# Fitting a minibinder to a Rieske domain

This site on a Rieske domain-containing protein from Burkholderiales mixes acidic side chains with exposed tyrosines and a loop bearing proline and leucine. A binder must cover the greasy surfaces while accommodating charges that are costly to pull out of water. No binding was measured: every structure and outcome here comes from a predictive model.

The target: MSTVDDSSTWETACPLDAVREGTPRGLKLKGIPVALYKIEGAVYATHDVCTHAYAHLSDGYIEGHTIECPLHGAIYDIRDGKCLAVAASDLKTYPVKIEGDTVSVLLPRAEGGSGG

The starting 94-residue minibinder: MARRLAERLRELQERHPGVRRYYFEAEDEGRRYLLYIRRREDGSYWFSLLAASDDPPLYRSINLRNARSPEGLERRLEELGFSLPFDRVRVEDQ

Predicted starting complex, target first:
Amino acid sequence: MSTVDDSSTWETACPLDAVREGTPRGLKLKGIPVALYKIEGAVYATHDVCTHAYAHLSDGYIEGHTIECPLHGAIYDIRDGKCLAVAASDLKTYPVKIEGDTVSVLLPRAEGGSGG
Amino acid sequence: MARRLAERLRELQERHPGVRRYYFEAEDEGRRYLLYIRRREDGSYWFSLLAASDDPPLYRSINLRNARSPEGLERRLEELGFSLPFDRVRVEDQ
Repeated sequence: MSTVDDSSTWETACPLDAVREGTPRGLKLKGIPVALYKIEGAVYATHDVCTHAYAHLSDGYIEGHTIECPLHGAIYDIRDGKCLAVAASDLKTYPVKIEGDTVSVLLPRAEGGSGG
Repeated sequence: MARRLAERLRELQERHPGVRRYYFEAEDEGRRYLLYIRRREDGSYWFSLLAASDDPPLYRSINLRNARSPEGLERRLEELGFSLPFDRVRVEDQ
């Protein structure tokens, strides 16, 4: 499926088995750092950079449906990005789809916005 | 003062029984390191060692080769050449 008239497109991320249960996986899709999480078989995606300070959430710790940043312990709900502790800002999340053995993430297009 | 990490962690857990996150900090030749220790609900450990990086966004993880115990972590740190104690510690409330 493709979306063609909006600023968002589905981007192929990785094979489904490349995301291990309970272990975050970080990757860059069209210049956007994305963290993937498999929890009870479901796959979620967030921005990979902690909103509190400069660390990757894919280096962090999953507990239940939360991800904890390893730098200062900011905690977010992976499902909706809501900040639960430490940070002042919520984490951006992205829709995920699984087709066969392929994980794809719906991301804004890489450019057209602020540079910088 | 150069106490073993496992002893220090046990002491901190006794002093702060509800805390499952510990941060140990070091500085070596002007570079900052953060050792993050998370106690899982099943009693096992998860470890992360971060080094400050020059590239935004800006800590880079250092491979701990699946260290699973305080003793294994100490051995891995010795293998990596960390001779300075991680002396600055923070604990976080839940």

Each round edits the working design, the best binder so far. Edited residues always belong to the binder.

## Round 1: Arg40 to Glu

Arg40, on the binder's second strand, packs against target Tyr61. The sequence containing Glu40 is predicted to bind more loosely, and the edit is dropped. No reliable pose emerges, but a shorter, negative side chain plausibly suits this acidic neighbourhood poorly.

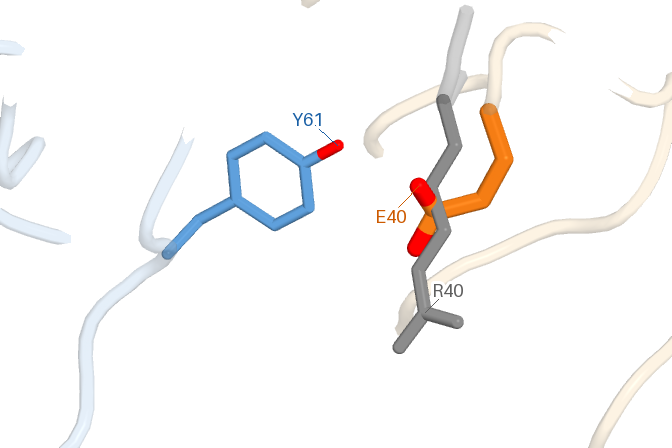
Arg40 to Glu near target Tyr61, overlaid on the earlier pose, with the old side chain gray, the new one orange and the target's residues blue. These views use one predicted model apiece and draw its polar contacts as dashes; only those that persist from model to model count as bonds in the text.

## Round 2: Trp46 to Lys

Trp46, on the third strand, lies against target Gly60 and Tyr61. One would expect the Lys46 variant to bind far more weakly, so Trp stays. Its placement is uncertain; presumably a thin, charged chain cannot replace a broad ring over the backbone that glycine leaves exposed.

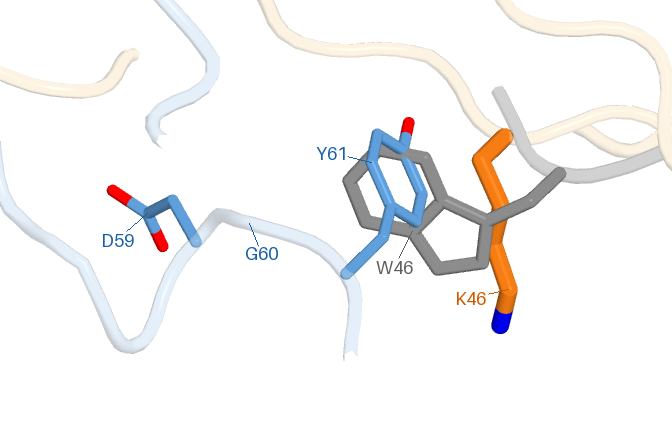
Trp46 to Lys beside target Asp59, Gly60 and Tyr61.

## Round 3: Leu34 to Val and Ser48 to Arg

Leu34, on the second strand, contacts target Leu71, while Ser48, on the third, only grazes target Asp59 and Pro70. Put simply, the pair makes this binder stick more tightly in the prediction, and both edits are kept.

Val34 still meets Leu71. Arg48 packs against Asp59 and Pro70 and hydrogen-bonds to the Asp59 backbone. Its longer reach may explain the gain, though neither edit is tested alone.

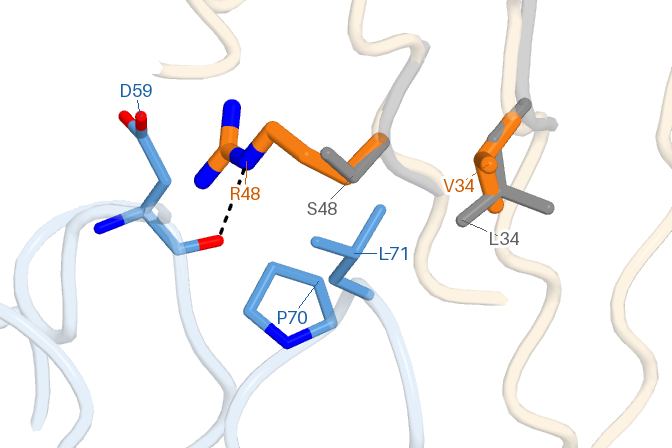
Ser48 to Arg and Leu34 to Val with target Asp59, Pro70 and Leu71.

## Round 4: Trp46 to Phe and Leu58 to Trp

Trp46 covers target Gly60 and Tyr61, and loop residue Leu58 touches target Tyr54 and His56. Following these edits, the modelled complex is more stable, and both join the working design.

Phe46 preserves the old contacts, while Trp58 extends its own to target Val49. Wider nonpolar coverage could help, but the two contributions cannot be separated.

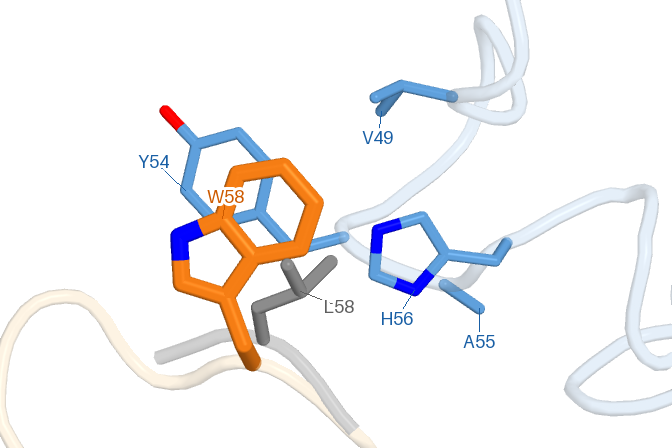
Leu58 to Trp with target Val49, Tyr54, Ala55 and His56.

## Round 5: Gln94 to Glu

Gln94, the binder's last residue, has no lasting contact with the target. The sequence containing Glu94 is predicted to bind about as tightly, so Gln remains. Glu94 merely brushes target Val86, probably too peripheral a contact to matter.

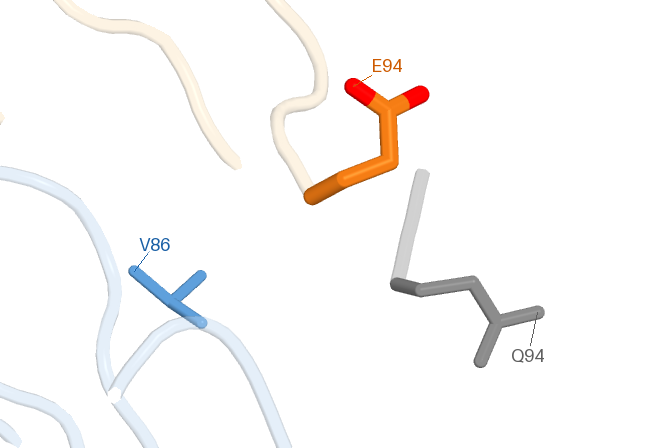
Gln94 to Glu near target Val86, with the old binder overlaid on the new pose.

## Round 6: Tyr36 to Arg and Arg40 to Leu

Tyr36, on the second strand, rests on target Glu68 and Pro70 and hydrogen-bonds to Glu68. Arg40 touches target Tyr61. One would expect this variant to bind much more weakly, and it is discarded. Without a dependable pose, losing the ring at 36 and losing the charge at 40 are both possible causes.

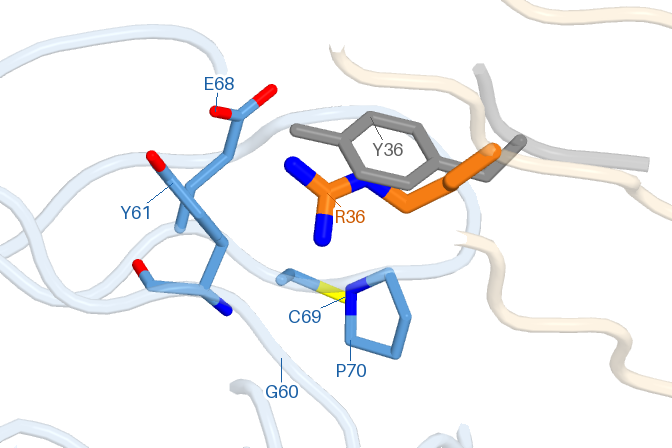
Tyr36 to Arg near target Tyr61, Glu68 and Pro70.

## Round 7: Phe46 to Met and Ser61 to Tyr

Phe46 sits against target Gly60 and Tyr61; binder Ser61, on the fourth strand, hydrogen-bonds to target Asp59. Put simply, the pair makes the binder stick far less tightly in the model, and neither edit is kept.

Met46 touches the same residues, while the new tyrosine packs on Asp59 without the hydrogen bond. Either that missing bond or the lost flat ring at 46 could be responsible.

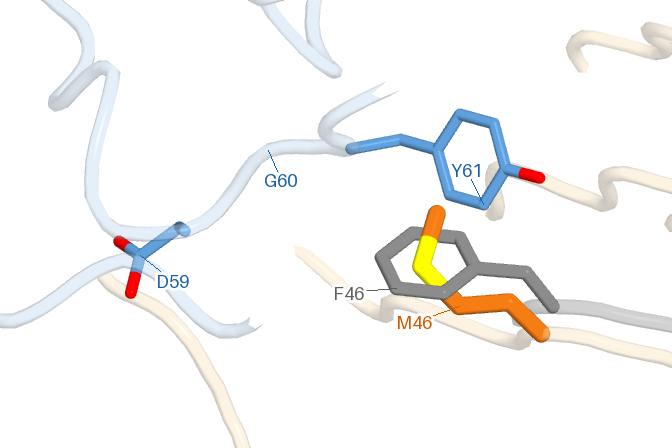
Phe46 to Met beside target Asp59, Gly60 and Tyr61.

## Round 8: Leu50 to Lys

Leu50, on the third strand, nestles against target Pro70 and Leu71. Following the edit, the predicted complex is much less stable, so Leu stays. Lys50 forms a salt bridge with target Asp59 and still touches Leu71, but leaves Pro70. The ion pair apparently cannot repay the cost of putting charge on a greasy patch.

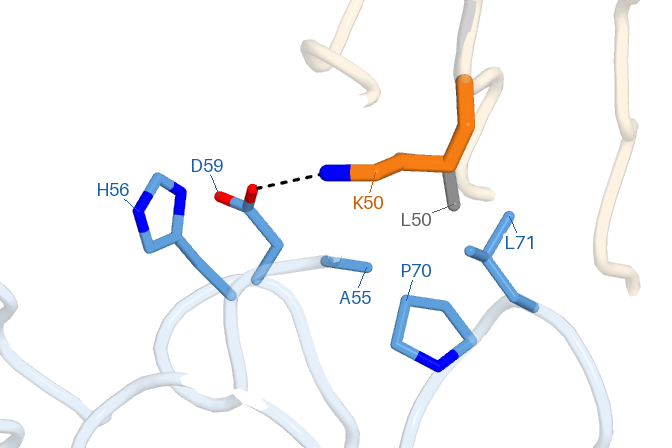
Lys replacing Leu50 near target Asp59, Pro70 and Leu71.

## Round 9: Tyr23 to Phe

Tyr23, on the first strand, packs against target Leu71 and His72. The sequence containing Phe23 is predicted to bind more tightly and becomes the working design. The ring now also packs on target Pro70 and Gly73. Removing the hydroxyl probably lets it settle closer to this loop without burying a polar group.

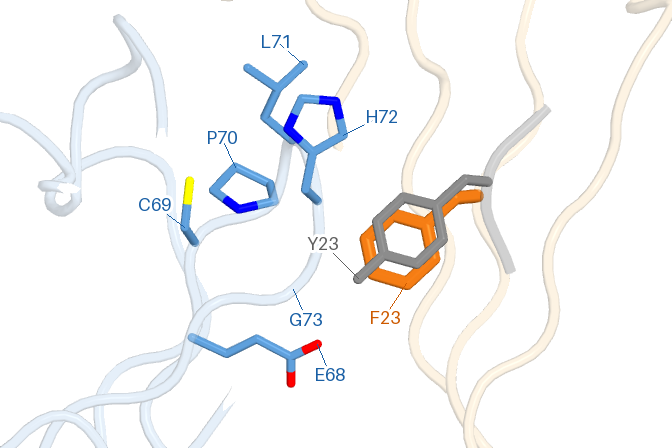
Tyr23 to Phe beside target Pro70, Leu71, His72 and Gly73.

## Round 10: Leu50 to Val

Leu50 again starts against target Pro70 and Leu71. One would expect the Val50 variant to bind about as tightly, and Leu is retained. Valine reaches both partners. Together with round 8, this suggests that nonpolar character matters more here than exact size.

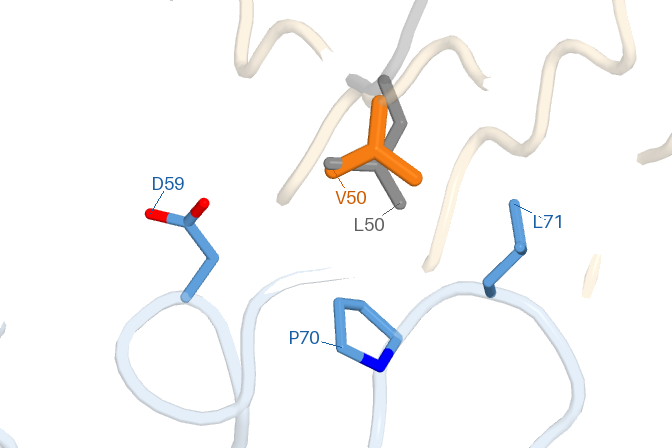
Leu50 to Val near target Asp59, Pro70 and Leu71.

## Round 11: Tyr36 to Trp

Tyr36 now packs on target Tyr61, Glu68 and Pro70, with its hydrogen bond to Glu68. Put simply, Trp36 is predicted to make the binder stick far less tightly, and it is dropped.

The larger ring adds target Gly60 but loses the hydrogen bond, and binder Phe23 slips off Pro70. Although some contacts appear elsewhere, the extra bulk may disturb neighbouring packing.

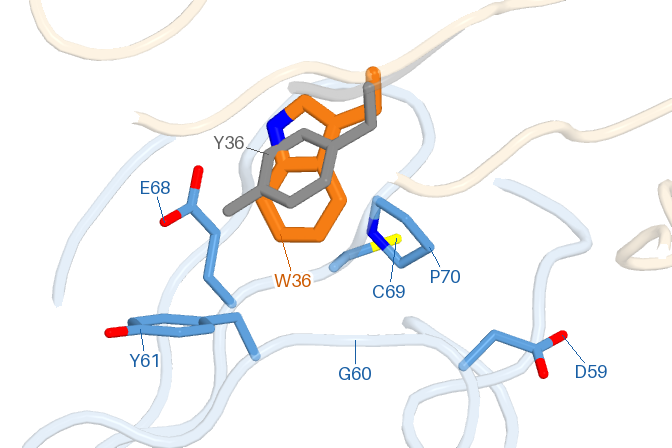
Tyr36 to Trp with target Gly60, Tyr61, Glu68 and Pro70.

## Round 12: Arg38 to Phe

Arg38, on the second strand, touches target Tyr61 and forms salt bridges with target Glu63 and Glu68. Following the edit, the computed complex is about equally stable, so Arg remains.

Phe38 keeps only the Tyr61 contact. Meanwhile, binder Arg40 gains a hydrogen bond to Tyr61, and binder Glu41 no longer sits near the like-charged Glu63. These shifts may offset the lost salt bridges.

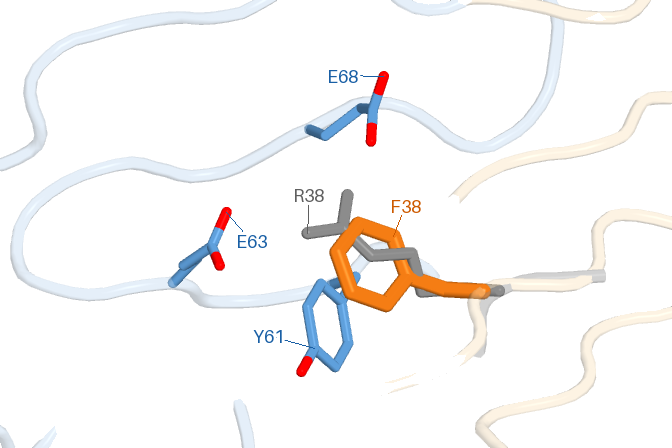
Arg38 to Phe with target Tyr61, Glu63 and Glu68.

## Round 13: Tyr36 to Arg and Tyr59 to Phe

Tyr36 spans target Tyr61, Glu68 and Pro70. Binder Tyr59, in a loop, touches target Leu71 and makes a backbone hydrogen bond with target Tyr54. The sequence containing both edits is predicted to bind far more loosely and is set aside.

Phe59 preserves those contacts. Arg36 gains a salt bridge to Glu68 but leaves Tyr61, and binder Phe23 loses Pro70 and Leu71. Suspicion falls on Arg36, though it is never tested alone.

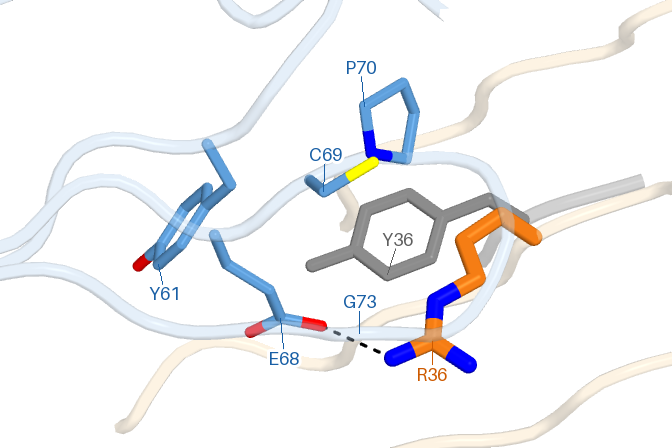
Tyr36 to Arg with target Tyr61, Glu68, Pro70 and Gly73.

## Round 14: Trp58 to Thr and Arg90 to Thr

Trp58 covers target Val49, Tyr54 and His56, while Arg90, on the fifth strand, hydrogen-bonds to the backbone of target His72. One would expect this variant to bind more weakly, and neither edit is adopted.

Thr58 reaches only Tyr54, and Thr90 makes no stable contact. Either loss could account for the decline.

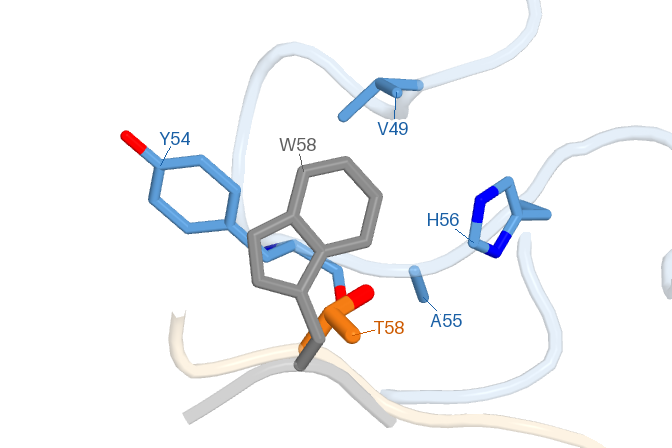
Trp58 to Thr near target Val49, Tyr54 and His56.

## Round 15: Arg21 to Ser and Arg90 to Leu

Arg21, on the first strand, packs against target Glu68 and forms a salt bridge with it; Arg90 holds the target His72 backbone. Put simply, the model has this binder sticking much as before, so the working design stands.

Ser21 hydrogen-bonds to Glu68, and Leu90 loses touch with the target. Both arginines may be dispensable, or a gain may be cancelling a loss.

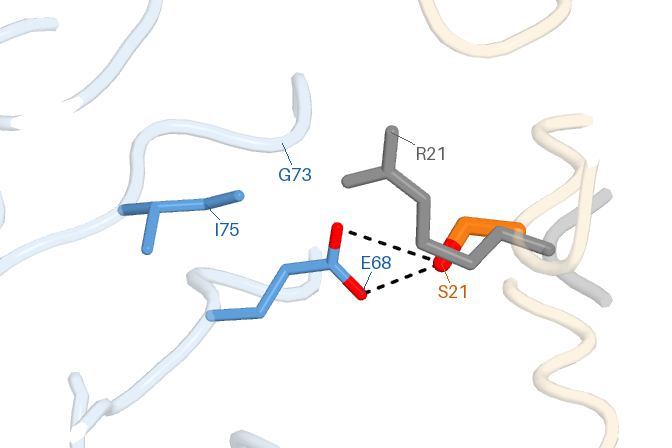
Arg21 to Ser near target Glu68, Gly73 and Ile75.

## Round 16: Arg21 to Ser and Pro57 to Glu

Arg21 is still paired with target Glu68, and loop residue Pro57 only skims target Tyr54. Following these edits, the predicted complex is more stable, and both are kept.

Ser21 again hydrogen-bonds to Glu68, while Glu57 has no lasting contact. Binder Trp58 leaves the target, and binder Tyr59 now packs on target Tyr54 and Ala55 and hydrogen-bonds to the target His56 backbone. Removing proline may free the loop to refit. However, this variant also differs from round 15 in keeping Arg90, so the credit is uncertain.

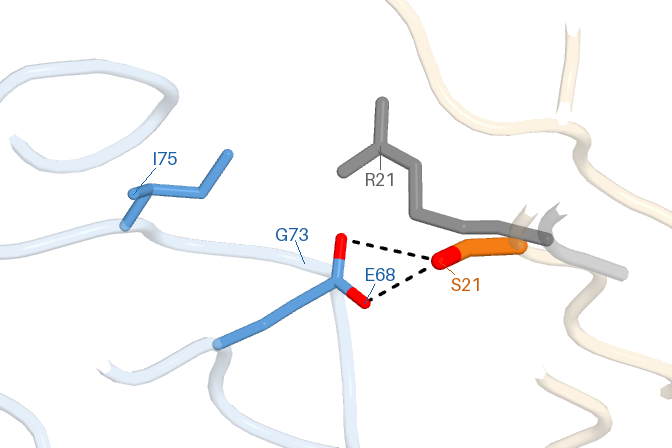
Arg21 to Ser with target Glu68, Gly73 and Ile75.

## Round 17: Tyr36 to Phe and Glu92 to Leu

Tyr36 packs on target Tyr61, Glu68 and Pro70 and hydrogen-bonds to Glu68. Glu92, in the binder's tail, lies near that same acid. The sequence containing both edits is predicted to bind about as tightly and is not adopted.

Phe36 retains the packing without the hydrogen bond, while Leu92 removes a like-charge pairing and touches target Gly73. Ring size may matter more than the hydroxyl, unless the edits compensate for each other.

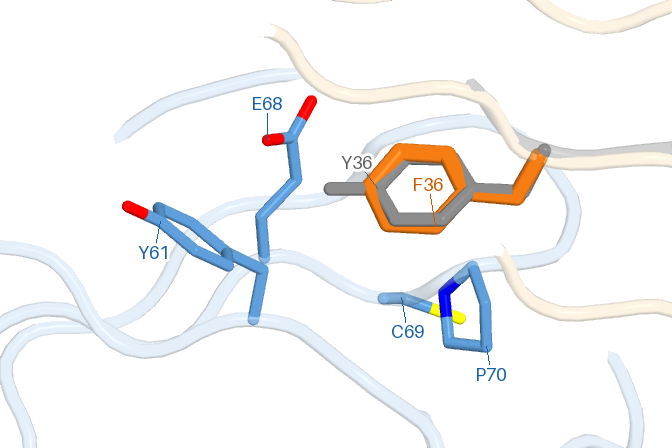
Tyr36 to Phe with target Tyr61, Glu68 and Pro70.

## What this target wants

The best design comes from round 16 and carries Ser21, Phe23, Val34, Phe46, Arg48, Glu57 and Trp58. It is predicted to bind far better than the start, with a confidently modelled interface.

Its sequence: MARRLAERLRELQERHPGVRSYFFEAEDEGRRYVLYIRRREDGSYFFRLLAASDDPEWYRSINLRNARSPEGLERRLEELGFSLPFDRVRVEDQ

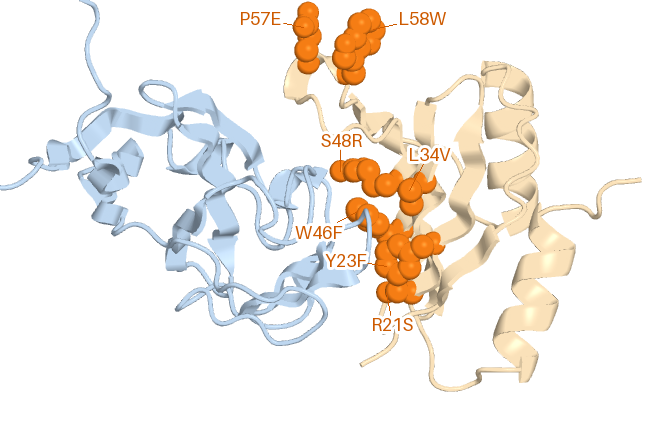
The final complex, with the target pale blue, the binder pale orange and side chains that differ from the start as orange spheres.

The predictions favor nonpolar cover for the target's Pro70 to Gly73 loop: Phe at binder position 23, Leu or Val at 50, and Val at 34, though that last choice is tested only in a pair. They favor an aromatic ring at 46 over target Gly60 and Tyr61, and a tyrosine-sized ring at 36 between target Tyr61, Glu68 and Pro70.

Around that core, the favored design places Arg48 at target Asp59, Arg40 at target Tyr61, Ser21 at target Glu68, and binder Tyr59 along target Tyr54 to His56. The predictions argue against Lys at 46 or 50, Glu at 40, and Trp or probably Arg at 36. Despite the site's acids, they do not reward trading close packing for a salt bridge.